Mutating an antibody Fv against a DUF6325 family protein

The target was a DUF6325 family protein from Gordonia liuliyuniae, possibly a single domain of it: MGFESLAGAGGLGPVEINVIMLGASRVSTVVFHALAEQLDAGVIRLLDAVVVTKAESGSVLVDEVDRTEFALAGTALAAPGLIGDDDVTDLLEHVPAGQAAAIVAFELVWARNLAAALNEDGSSVVAVERIPAHVVNAVAEMAAAE

The starting antibody Fv was: VH: QVQLQESGPGLVKPSETLSLTCTVSGGSISESDVDWGWIRQPPGKGLEWIGSIFDLKYPFYNPSLKSRVTISVDTSKNQFSLKMNSMTAADTAVYYCARIRLYVDPDYPGTNNDYFDYWGQGTLVTVSS VL: QSALTQPPSVSGAPGQRVAISCTGSSALFSPGKKVHWYQQLPRTAPKLLIYGNDKRPSGVPDRFSGSQSGTSASLVITGLQPEDEADYFCQSTVEFFPVSVFGTGTKVTVL

The predicted pose of the binder on its target:
């Protein structure tokens, strides 16, 4: 990770990095629309993003989305370069033929005030765990059926 | 043959809301692998994309217009609509609805290459007191 | 300002060849991106002319051709005819959030 891209930033909330396996471009419209809504609401802030594709033939064609392209869509990357070349190389090994994948780094703006309060108090978060939504919902459905 | 037809008022007062409807005939608005969009053209000027709606329910808008624009679909009437708030004289234009197709290059499967294969005839909207 | 720039006008005599360029940032011309072209005859709606850089829809004469190289795309009209007098627009799509961008437009005049 290119953490030097955060140099001089202050008052940041927690940062989350998602690796998203994408299908064909049209299938991913649902995901990107959901992401755009959260950006518009100010709930998250986009720091960096990279998209990688692999041809249906199985040939590896690294087609990174140019980071300046986000400006054309009205979206600014707040920390371009945070996602490094090694991160992209590692992702390519996991991309199936005929599919795309993305690494998306965003700040959890909703948690910014909590992070500031913890810092002011001299408190800290020492552990974080994220349980995927599909796991949580599967467990909830099983509990309701009992 | 799919055909598109815009309808709505030709005159809108400043600060009011424009509402336009596009009626699709000769095919279904719910046809798979197509999407729907709005484009405008001020008199004597170029084309400006307003927005598109994907899978009948996921809109994306031109960043410069985004705060004022809503695109929606009514499948029961085979129609989709444009709503644009806070109209000004700068919004005077011919408004077109269009059908969207995706060009797929198998060497680059993650790439958006949308194009507008059928257009309505256009409707002039004038913003004036 | 549009991110895709075209010359404001080009002209040619009947039978001649004219070319219309469409240029922009490298972000709009990466290897997977395609350029589409539209013809707008006077006082009519635009009509799809070329899609996917070089594909012609049914009914478009083969004297219209398109290509892409580097940070530039080109529409070529050979055997220029009086009915080709129109405005021509290129178009591309931004990938991550599917935002469409039209070129500035070119008026073709037949002398």
């Amino acid at each position: 990770m290119g953490f030097e891209s955060l140099a001089g930033a202050g008052g940041l909330g927690p940062v989350e990095i998602n690796v998203i396996m994408l299908g064909a471009s049209r299938v991913s419209t649902v995901v990107f629309h959901a992401l755009a809504e959260q950006l518009d609401a100010g709930v998250i802030r986009l720091l960096d993003a990279v998209v990688v594709t692999k041809a249906e033939s199985g040939s590896v064609l690294v087609d990174e989305v140019d980071r300046t392209e986000f400006a054309l869509a009205g979206t600014a990357l707040a920390a371009p370069g945070l996602i490094g070349d090694d991160d992209v190389t590692d992702l390519l090994e996991h991309v199936p033929a005929g599919q795309a994948a993305a690494i998306v780094a965003f700040e959890l703006v909703w948690a910014r005030n909590l992070a500031a309060a913890l810092n002011e108090d001299g408190s800290s978060v020492v552990a974080v765990e994220r349980i995927p939504a599909h796991v949580v919902n599967a467990v909830a459905e099983m509990a309701a059926a009992e | 043959q799919v055909q598109l037809q815009e309808s709505g008022p030709g005159l809108v007062k400043p600060s009011e809301t424009l509402s336009l409807t596009c009626t699709v005939s000769g095919g279904s608005i719910s046809e798979s692998d197509v999407d729907w969009g709005w484009i405008r053209q001020p008199p004597g000027k170029g084309l400006e994309w307003i927005g598109s709606i994907f899978d009948l329910k996921y809109p994306f808008y031109n960043p410069s217009l985004k705060s004022r624009v809503t695109i929606s679909v009514d499948t029961s009437k085979n129609q989709f609509s444009l709503k644009m708030n806070s109209m000004t004289a700068a919004d005077t234009a011919v408004y077109y609805c269009a059908r969207i197709r995706l060009y797929v290059d198998p060497d680059y499967p993650g790439t958006n290459n949308d194009y507008f294969d059928y257009w309505g005839q256009g409707t002039l909207v004038t913003v004036s007191s | 300002q549009s991110a895709l720039t075209q010359p404001p006008s080009v002209s040619g005599a009947p039978g001649q060849r004219v070319a219309i360029s469409c240029t922009g940032s490298s972000a709009l011309f990466s290897p997977g991106k395609k350029v589409h072209w539209y013809q707008q005859l006077p006082r009519t709606a635009p009509k799809l002319l070329i899609y996917g850089n070089d594909k012609r829809p049914s009914g478009v004469p083969d004297r219209f051709s398109g290509s892409q190289s580097g940070t530039s795309a080109s529409l070529v009209i050979t055997g220029l005819q009086p009915e080709d007098e129109a405005d021509y627009f290129c178009q591309s799509t931004v990938e991550f959030f599917p935002v469409s961008v039209f070129g500035t437009g070119t008026k073709v005049t037949v002398l």

Residues are numbered sequentially along each chain, without an antibody numbering scheme. All structures were computed, and every binding change reflects a model's assessment of the predicted interface, with nothing measured.

The site spanned helices, strands and loops. In the starting model, heavy-chain CDR-H2 lay along the target helix bearing Thr29, Val30 and His33, while CDR-H3 reached target Arg26 and the region around Lys54 and Leu61. Light-chain CDR-L3 met a hydrophobic patch including target Phe32, Leu39 and Phe70, and CDR-L1 lay beside target Asp66 and Glu69. Each variant was made from, and compared with, the best design so far, called the template.

With heavy-chain p.Gly110Leu and light-chain p.Leu28Val/p.Val94Phe on the binder, predicted binding fell far below the template's. Heavy-chain Gly110 had only grazed target Ser25 and Ala100, while light-chain Leu28 and Val94 had both rested against target Leu72. The variant could not be placed reliably, so its new contacts were unknown. Crowding by the larger leucine or phenylalanine was plausible, but no single mutation could be blamed. The starting design remained the template.

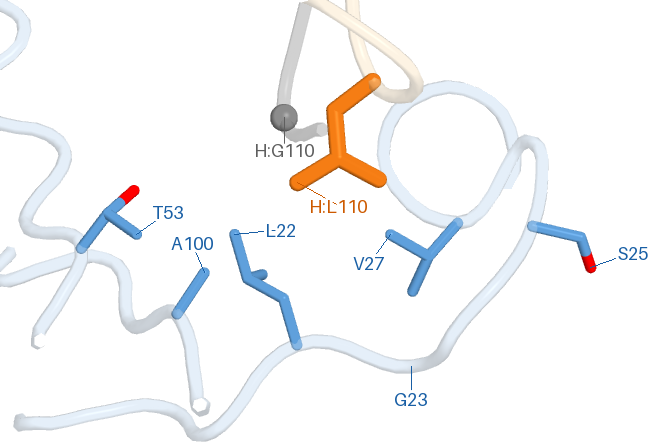
Heavy-chain p.Gly110Leu near target Ser25, Val27, Thr53 and Ala100, with the old side chain in gray, the new one in orange and target residues in blue. Throughout, dashed lines are the polar contacts of just the one model drawn; the discussion ignores those that don't recur across predictions.

Heavy-chain p.Arg101Lys was probably indistinguishable from the template in predicted binding. Neither side chain kept a steady contact with the target, and the positive charge was conserved, so the interface presumably had little to respond to. The mutation was not kept.

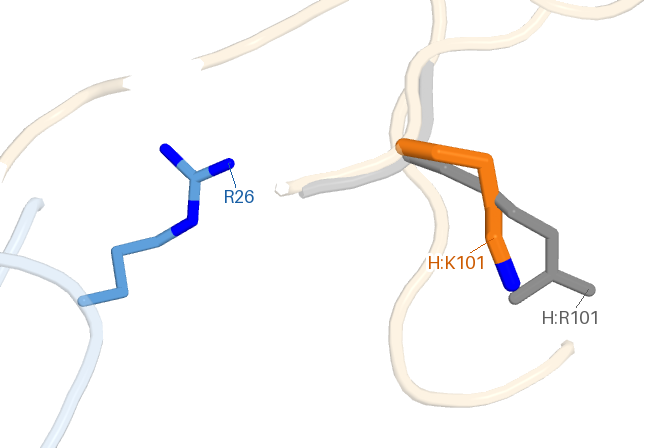
Heavy-chain p.Arg101Lys, shown with target Arg26.

As for heavy-chain p.Leu102Val with light-chain p.Val94Thr, this variant was predicted to bind more tightly. Heavy-chain Val102 still lay against target Arg26, and light-chain Thr94 still touched target Glu69 and Leu72. Threonine has roughly valine's shape but adds a hydroxyl, which may suit a border between acidic and hydrophobic surface. Nearby, light-chain Phe96 gained a backbone hydrogen bond to Glu69, and light-chain Glu95 no longer sat close to that residue's like charge, although light-chain Lys33 lost its salt bridge to it. The credit could not be divided, and both mutations entered the template.

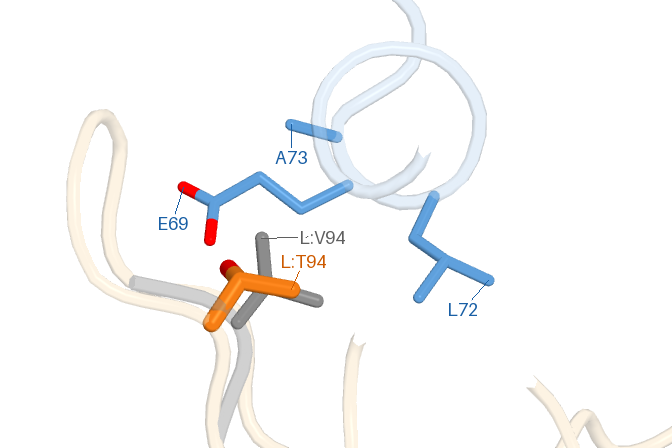
Light-chain p.Val94Thr beside target Glu69, Leu72 and Ala73.

Once heavy-chain p.Pro59Leu/p.Tyr108Asp/p.Thr111Val was made, the modelled interaction was severely undermined. Leu59 kept the backbone hydrogen bond to target His33 but lost proline's snug contact with it. Asp108 gave up the tyrosine's contact with target Leu61, and position 111 made no steady contact before or after. Target Arg26 also traded its salt bridge with heavy-chain Asp35 for one with light-chain Glu95. Removing rings from the interface may have been costly, and the variant was dropped.

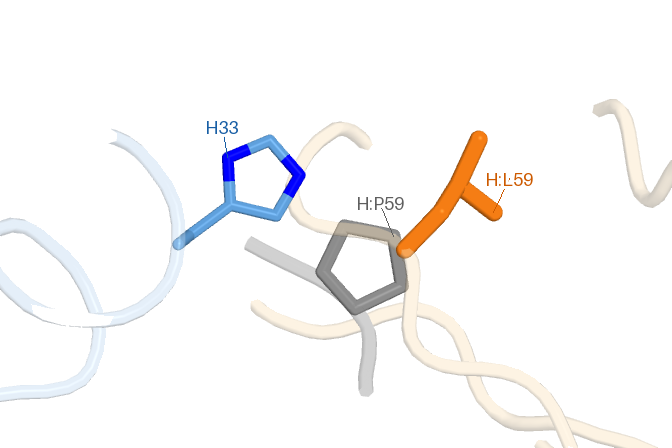
Heavy-chain p.Pro59Leu beside target His33.

With heavy-chain p.Asp107Arg and light-chain p.Pro31Val/p.Phe96Thr, predicted binding went sharply down, and the model found no dependable arrangement for the complex. Heavy-chain Asp107 and light-chain Pro31 had made little or no contact. Light-chain Phe96, however, had sat among target Phe32, Ala49, Val51 and Phe70. A small polar threonine could hardly fill that hydrophobic pocket, making it the likeliest cause, though it was never tested alone. The template stayed.

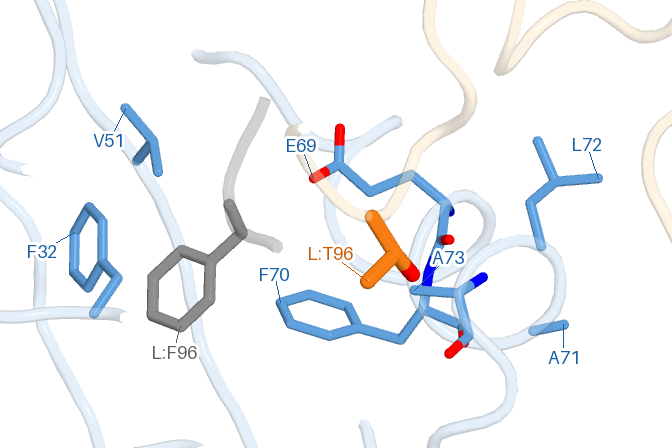
Light-chain p.Phe96Thr, with the variant laid onto the earlier design's pose, near target Phe32, Val51, Glu69 and Phe70.

Heavy-chain p.Tyr58Ile/p.Phe60His with light-chain p.Ala27Leu was predicted to be far looser than the template. Heavy-chain Tyr58 and Phe60 had together covered target Thr29, Val30 and His33, while light-chain Ala27 had fitted against target Thr68 and Glu69. No trustworthy pose emerged. Weaker aromatic cover on the helix or extra bulk in place of the alanine could each have contributed. None of the mutations was retained.

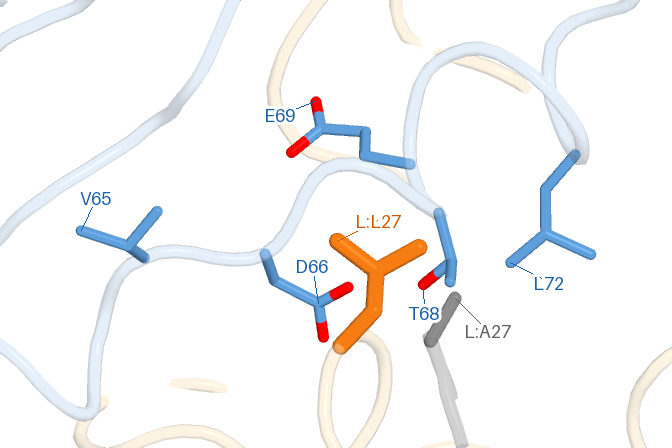
Light-chain p.Ala27Leu near target Asp66, Thr68, Glu69 and Leu72.

In the case of heavy-chain p.Phe60Leu/p.Pro109Ser, the binder was expected to hold the target more loosely. Leu60 lost the phenylalanine's contacts with target Thr29 and His33, suggesting that the shorter aliphatic side chain could not reach across the helix. Ser109 exchanged proline's contacts with target Ala24 and Gln99 for a hydrogen bond to the Ala24 backbone. New light-chain contacts with target Asp63 evidently did not make up the difference, and the pair was discarded.

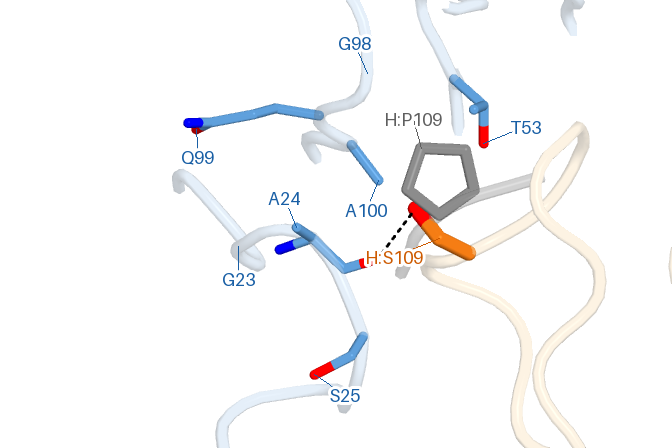
Heavy-chain p.Pro109Ser near target Ala24, Gly98 and Gln99.

Once heavy-chain p.Gly110Ser was made, the predicted interaction was preserved at about the template's level. Like glycine, serine only brushed target Val27 and Ala100. There seemed to be room for a small side chain but nothing gained from it, so glycine stayed.

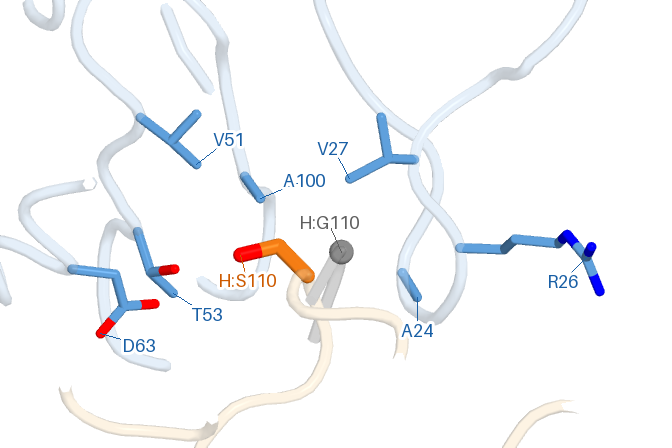
Heavy-chain p.Gly110Ser near target Ala24, Val27, Thr53 and Ala100.

With heavy-chain p.Val102Asp/p.Pro109Asn and light-chain p.Pro31Leu, predicted binding was flat. Heavy-chain Asp102 formed a salt bridge with target Arg26, but heavy-chain Asp35 lost its own, so the arginine had merely changed partners. Heavy-chain Asn109 hydrogen-bonded to the target Ala24 backbone, and light-chain Leu31 reached target Asp63 and Glu64. The template was unchanged. Since Asn109 behaved much as Ser109 had, this result hinted that Leu60 was behind the earlier loss, though the accompanying mutations left that uncertain.

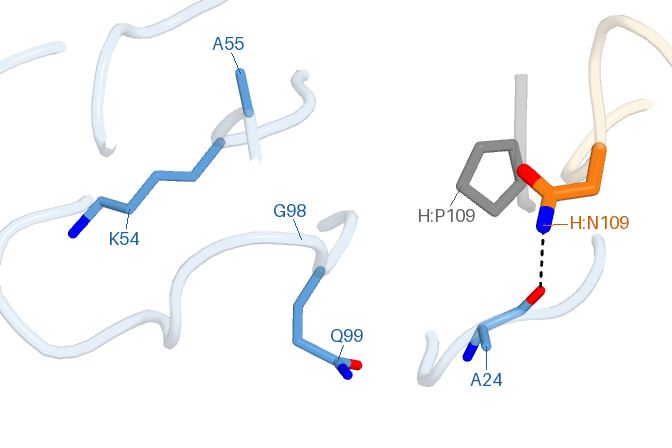
Heavy-chain p.Pro109Asn near target Ala24, Lys54, Gly98 and Gln99.

Light-chain p.Phe97Tyr was probably looser than the template, according to the prediction. Phenylalanine had nestled among target Phe32, Ala36, Leu39, Phe70 and Thr75, whereas tyrosine touched only Ala36 and Ala73. This mutation stood alone, so the cost could be assigned to the added hydroxyl. Burying a polar group without a partner is unfavorable, which may explain why the ring lost its deeper contacts. Phe97 was retained.

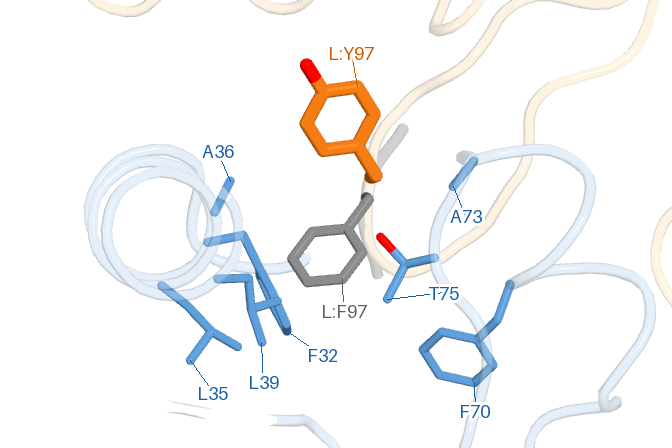
Light-chain p.Phe97Tyr among target Phe32, Ala36, Leu39, Phe70 and Ala73.

As for light-chain p.Glu95Gln, this variant was predicted to bind more tightly. The backbone hydrogen bond to target Glu69 survived, while the side chain's contact shifted from target Val27 to Val65. Glutamine keeps glutamate's length without its charge, which probably suited a position among target valines and near the acidic Asp63 and Glu69. The mutation joined the template.

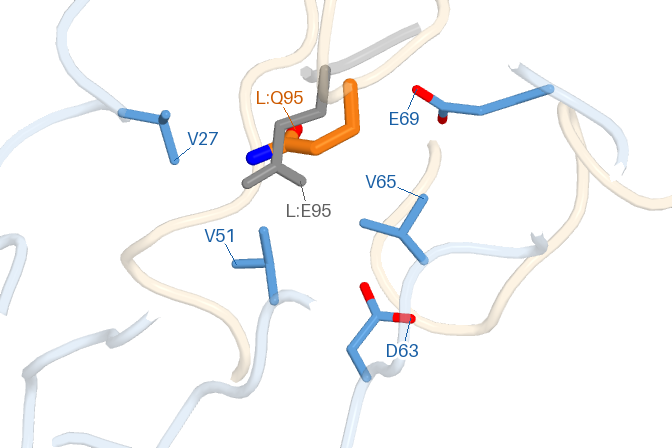
Light-chain p.Glu95Gln near target Val27, Asp63, Val65 and Glu69.

Once heavy-chain p.Val102Gln and light-chain p.Phe29Ile/p.Pro98Phe were made, the modelled interaction was strengthened. Heavy-chain Gln102 lay against target Arg26 as valine had, and light-chain position 29 remained out of steady contact. Light-chain Phe98, however, reached target Arg26, Val27 and Thr29, where proline had made no lasting contact. Heavy-chain Asn112 traded a hydrogen bond with the Val27 backbone for one with Arg26, and heavy-chain Pro59 lost its hydrogen bond to target His33. The newly covered surface under Phe98 was the most plausible explanation, though it was not isolated. All three mutations were carried forward.

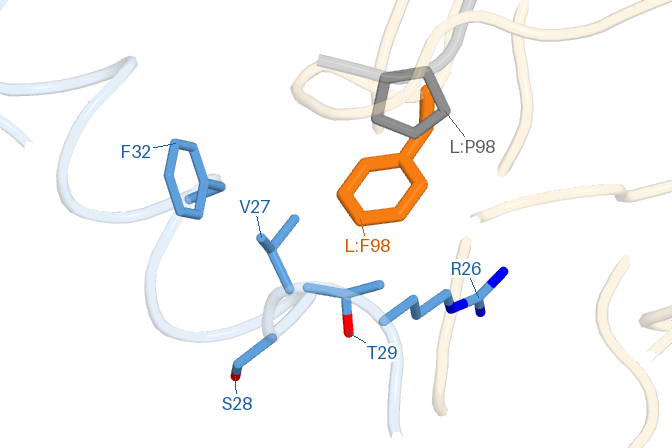
Light-chain p.Pro98Phe beside target Arg26, Val27, Thr29 and Phe32.

With heavy-chain p.Asp55Leu/p.Pro106Gly, predicted binding stayed level. Leu55 gave up the aspartate's hydrogen bond to target Thr29 and only skimmed Thr29 and Val30, while position 106 stayed in faint contact with target Glu56. The lost bond may have been worth little, as exposed hydrogen bonds compete with water. The pair was not adopted.

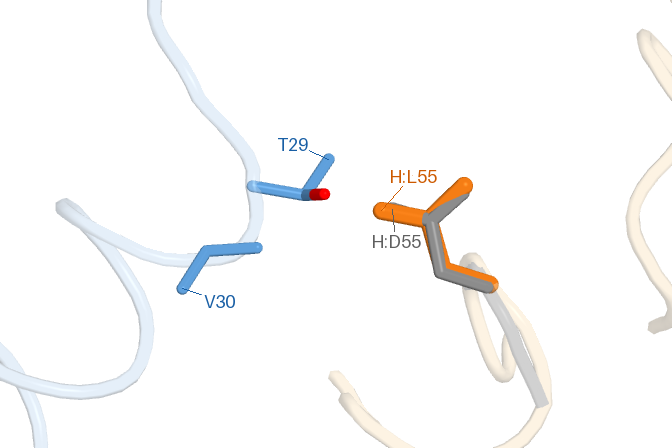
Heavy-chain p.Asp55Leu beside target Thr29 and Val30.

Heavy-chain p.Phe60Tyr/p.Pro109Trp/p.Gly110Asp was predicted to be much looser than the template. Tyr60 kept the ring's contacts and added hydrogen bonding to the target helix, and Trp109 lay against target Ala24, Ser25, Gln99 and Ala100. Asp110 replaced glycine's backbone hydrogen bond to Ala24 with a bond to target Thr53, and put a negative charge near target Asp63. Heavy-chain Tyr108 lost target Leu61, and heavy-chain Asn112 lost target Arg26. Bulk and repulsion may together have displaced CDR-H3, outweighing the new bonds. The variant was set aside.

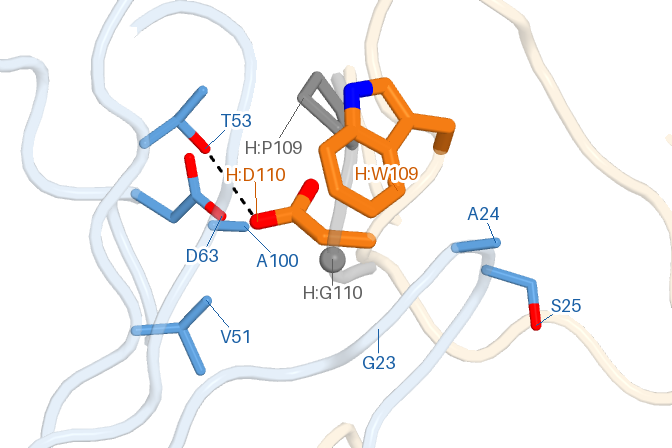
Heavy-chain p.Pro109Trp/p.Gly110Asp near target Ala24, Ser25, Thr53, Asp63 and Ala100.

In the case of heavy-chain p.Phe54Tyr/p.Asn112Thr with light-chain p.Phe97Lys, the binder was expected to hold the target far more loosely. Heavy-chain Tyr54 added a contact with target Arg26, but heavy-chain Thr112 lost asparagine's hold on it. Light-chain Lys97 formed a salt bridge with target Asp40 and a hydrogen bond to Thr75, yet abandoned Phe32, Leu39 and Phe70. Neighboring light-chain Phe96 also shifted away from target Val27, Ala49 and Val50. As with Tyr97, a polar replacement seemed unable to fill the hydrophobic patch, although here the blame could be shared. The template was kept.

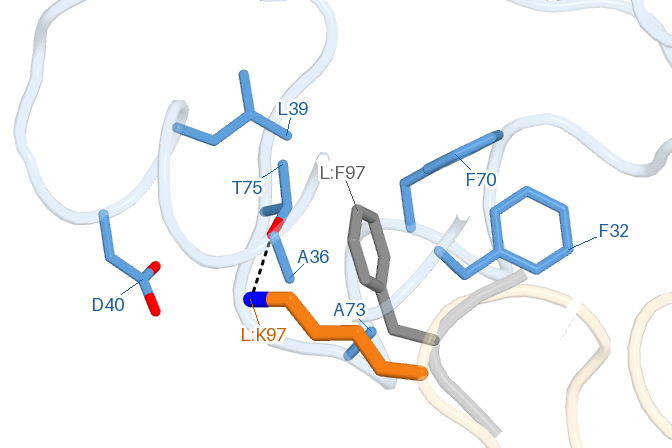
Light-chain p.Phe97Lys near target Phe32, Leu39, Asp40, Phe70 and Thr75.

Once heavy-chain p.Tyr58Trp was made, the predicted interaction was essentially preserved. Tryptophan covered target Val30 and His33 just as tyrosine had, suggesting that either aromatic side chain served and the extra size added little. Tyr58 stayed.

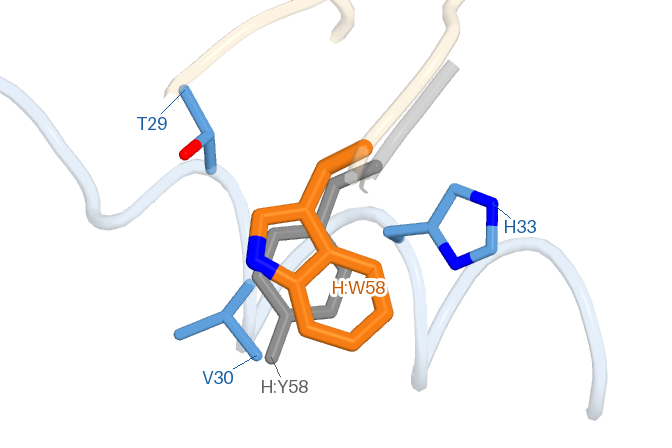
Heavy-chain p.Tyr58Trp near target Thr29, Val30 and His33.

The best design overall carried heavy-chain p.Leu102Gln and light-chain p.Phe29Ile/p.Val94Thr/p.Glu95Gln/p.Pro98Phe. It had a confidently modelled interface and was predicted to bind far better than the starting Fv.

Its sequence was: VH: QVQLQESGPGLVKPSETLSLTCTVSGGSISESDVDWGWIRQPPGKGLEWIGSIFDLKYPFYNPSLKSRVTISVDTSKNQFSLKMNSMTAADTAVYYCARIRQYVDPDYPGTNNDYFDYWGQGTLVTVSS VL: QSALTQPPSVSGAPGQRVAISCTGSSALISPGKKVHWYQQLPRTAPKLLIYGNDKRPSGVPDRFSGSQSGTSASLVITGLQPEDEADYFCQSTTQFFFVSVFGTGTKVTVL

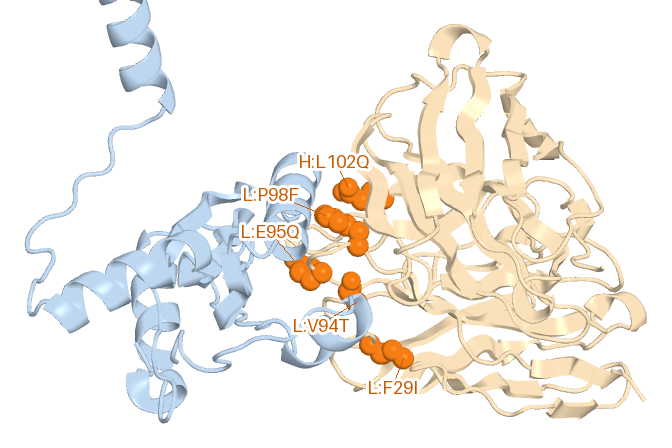
The whole final complex, with the target in pale blue, the binder in pale orange and the side chains that differ from the start as orange spheres.

Taken together, the predictions favored an interface centered on light-chain CDR-L3. They favored phenylalanine at light-chain positions 96 and 97, against the hydrophobic surface around target Phe32, Leu39, Val51 and Phe70, and probably at 98, over target Arg26 to Thr29. Beside target Glu69, they preferred neutral glutamine to glutamate at light-chain 95 and were consistent with a compact threonine at 94.

On the heavy chain, the models pointed to aromatic side chains at 58 and 60 along the target's Thr29 to His33 helix, and to glycine or serine at 110. Position 102 appeared tolerant, while target Arg26 ended up held by heavy-chain Asn112 and Asp114. The predictions argued against polar groups in the hydrophobic patch, negative charge near target Asp63 and Glu69, and probably bulk at heavy-chain 110. They gave no support for trading a well-seated ring for a new hydrogen bond or salt bridge.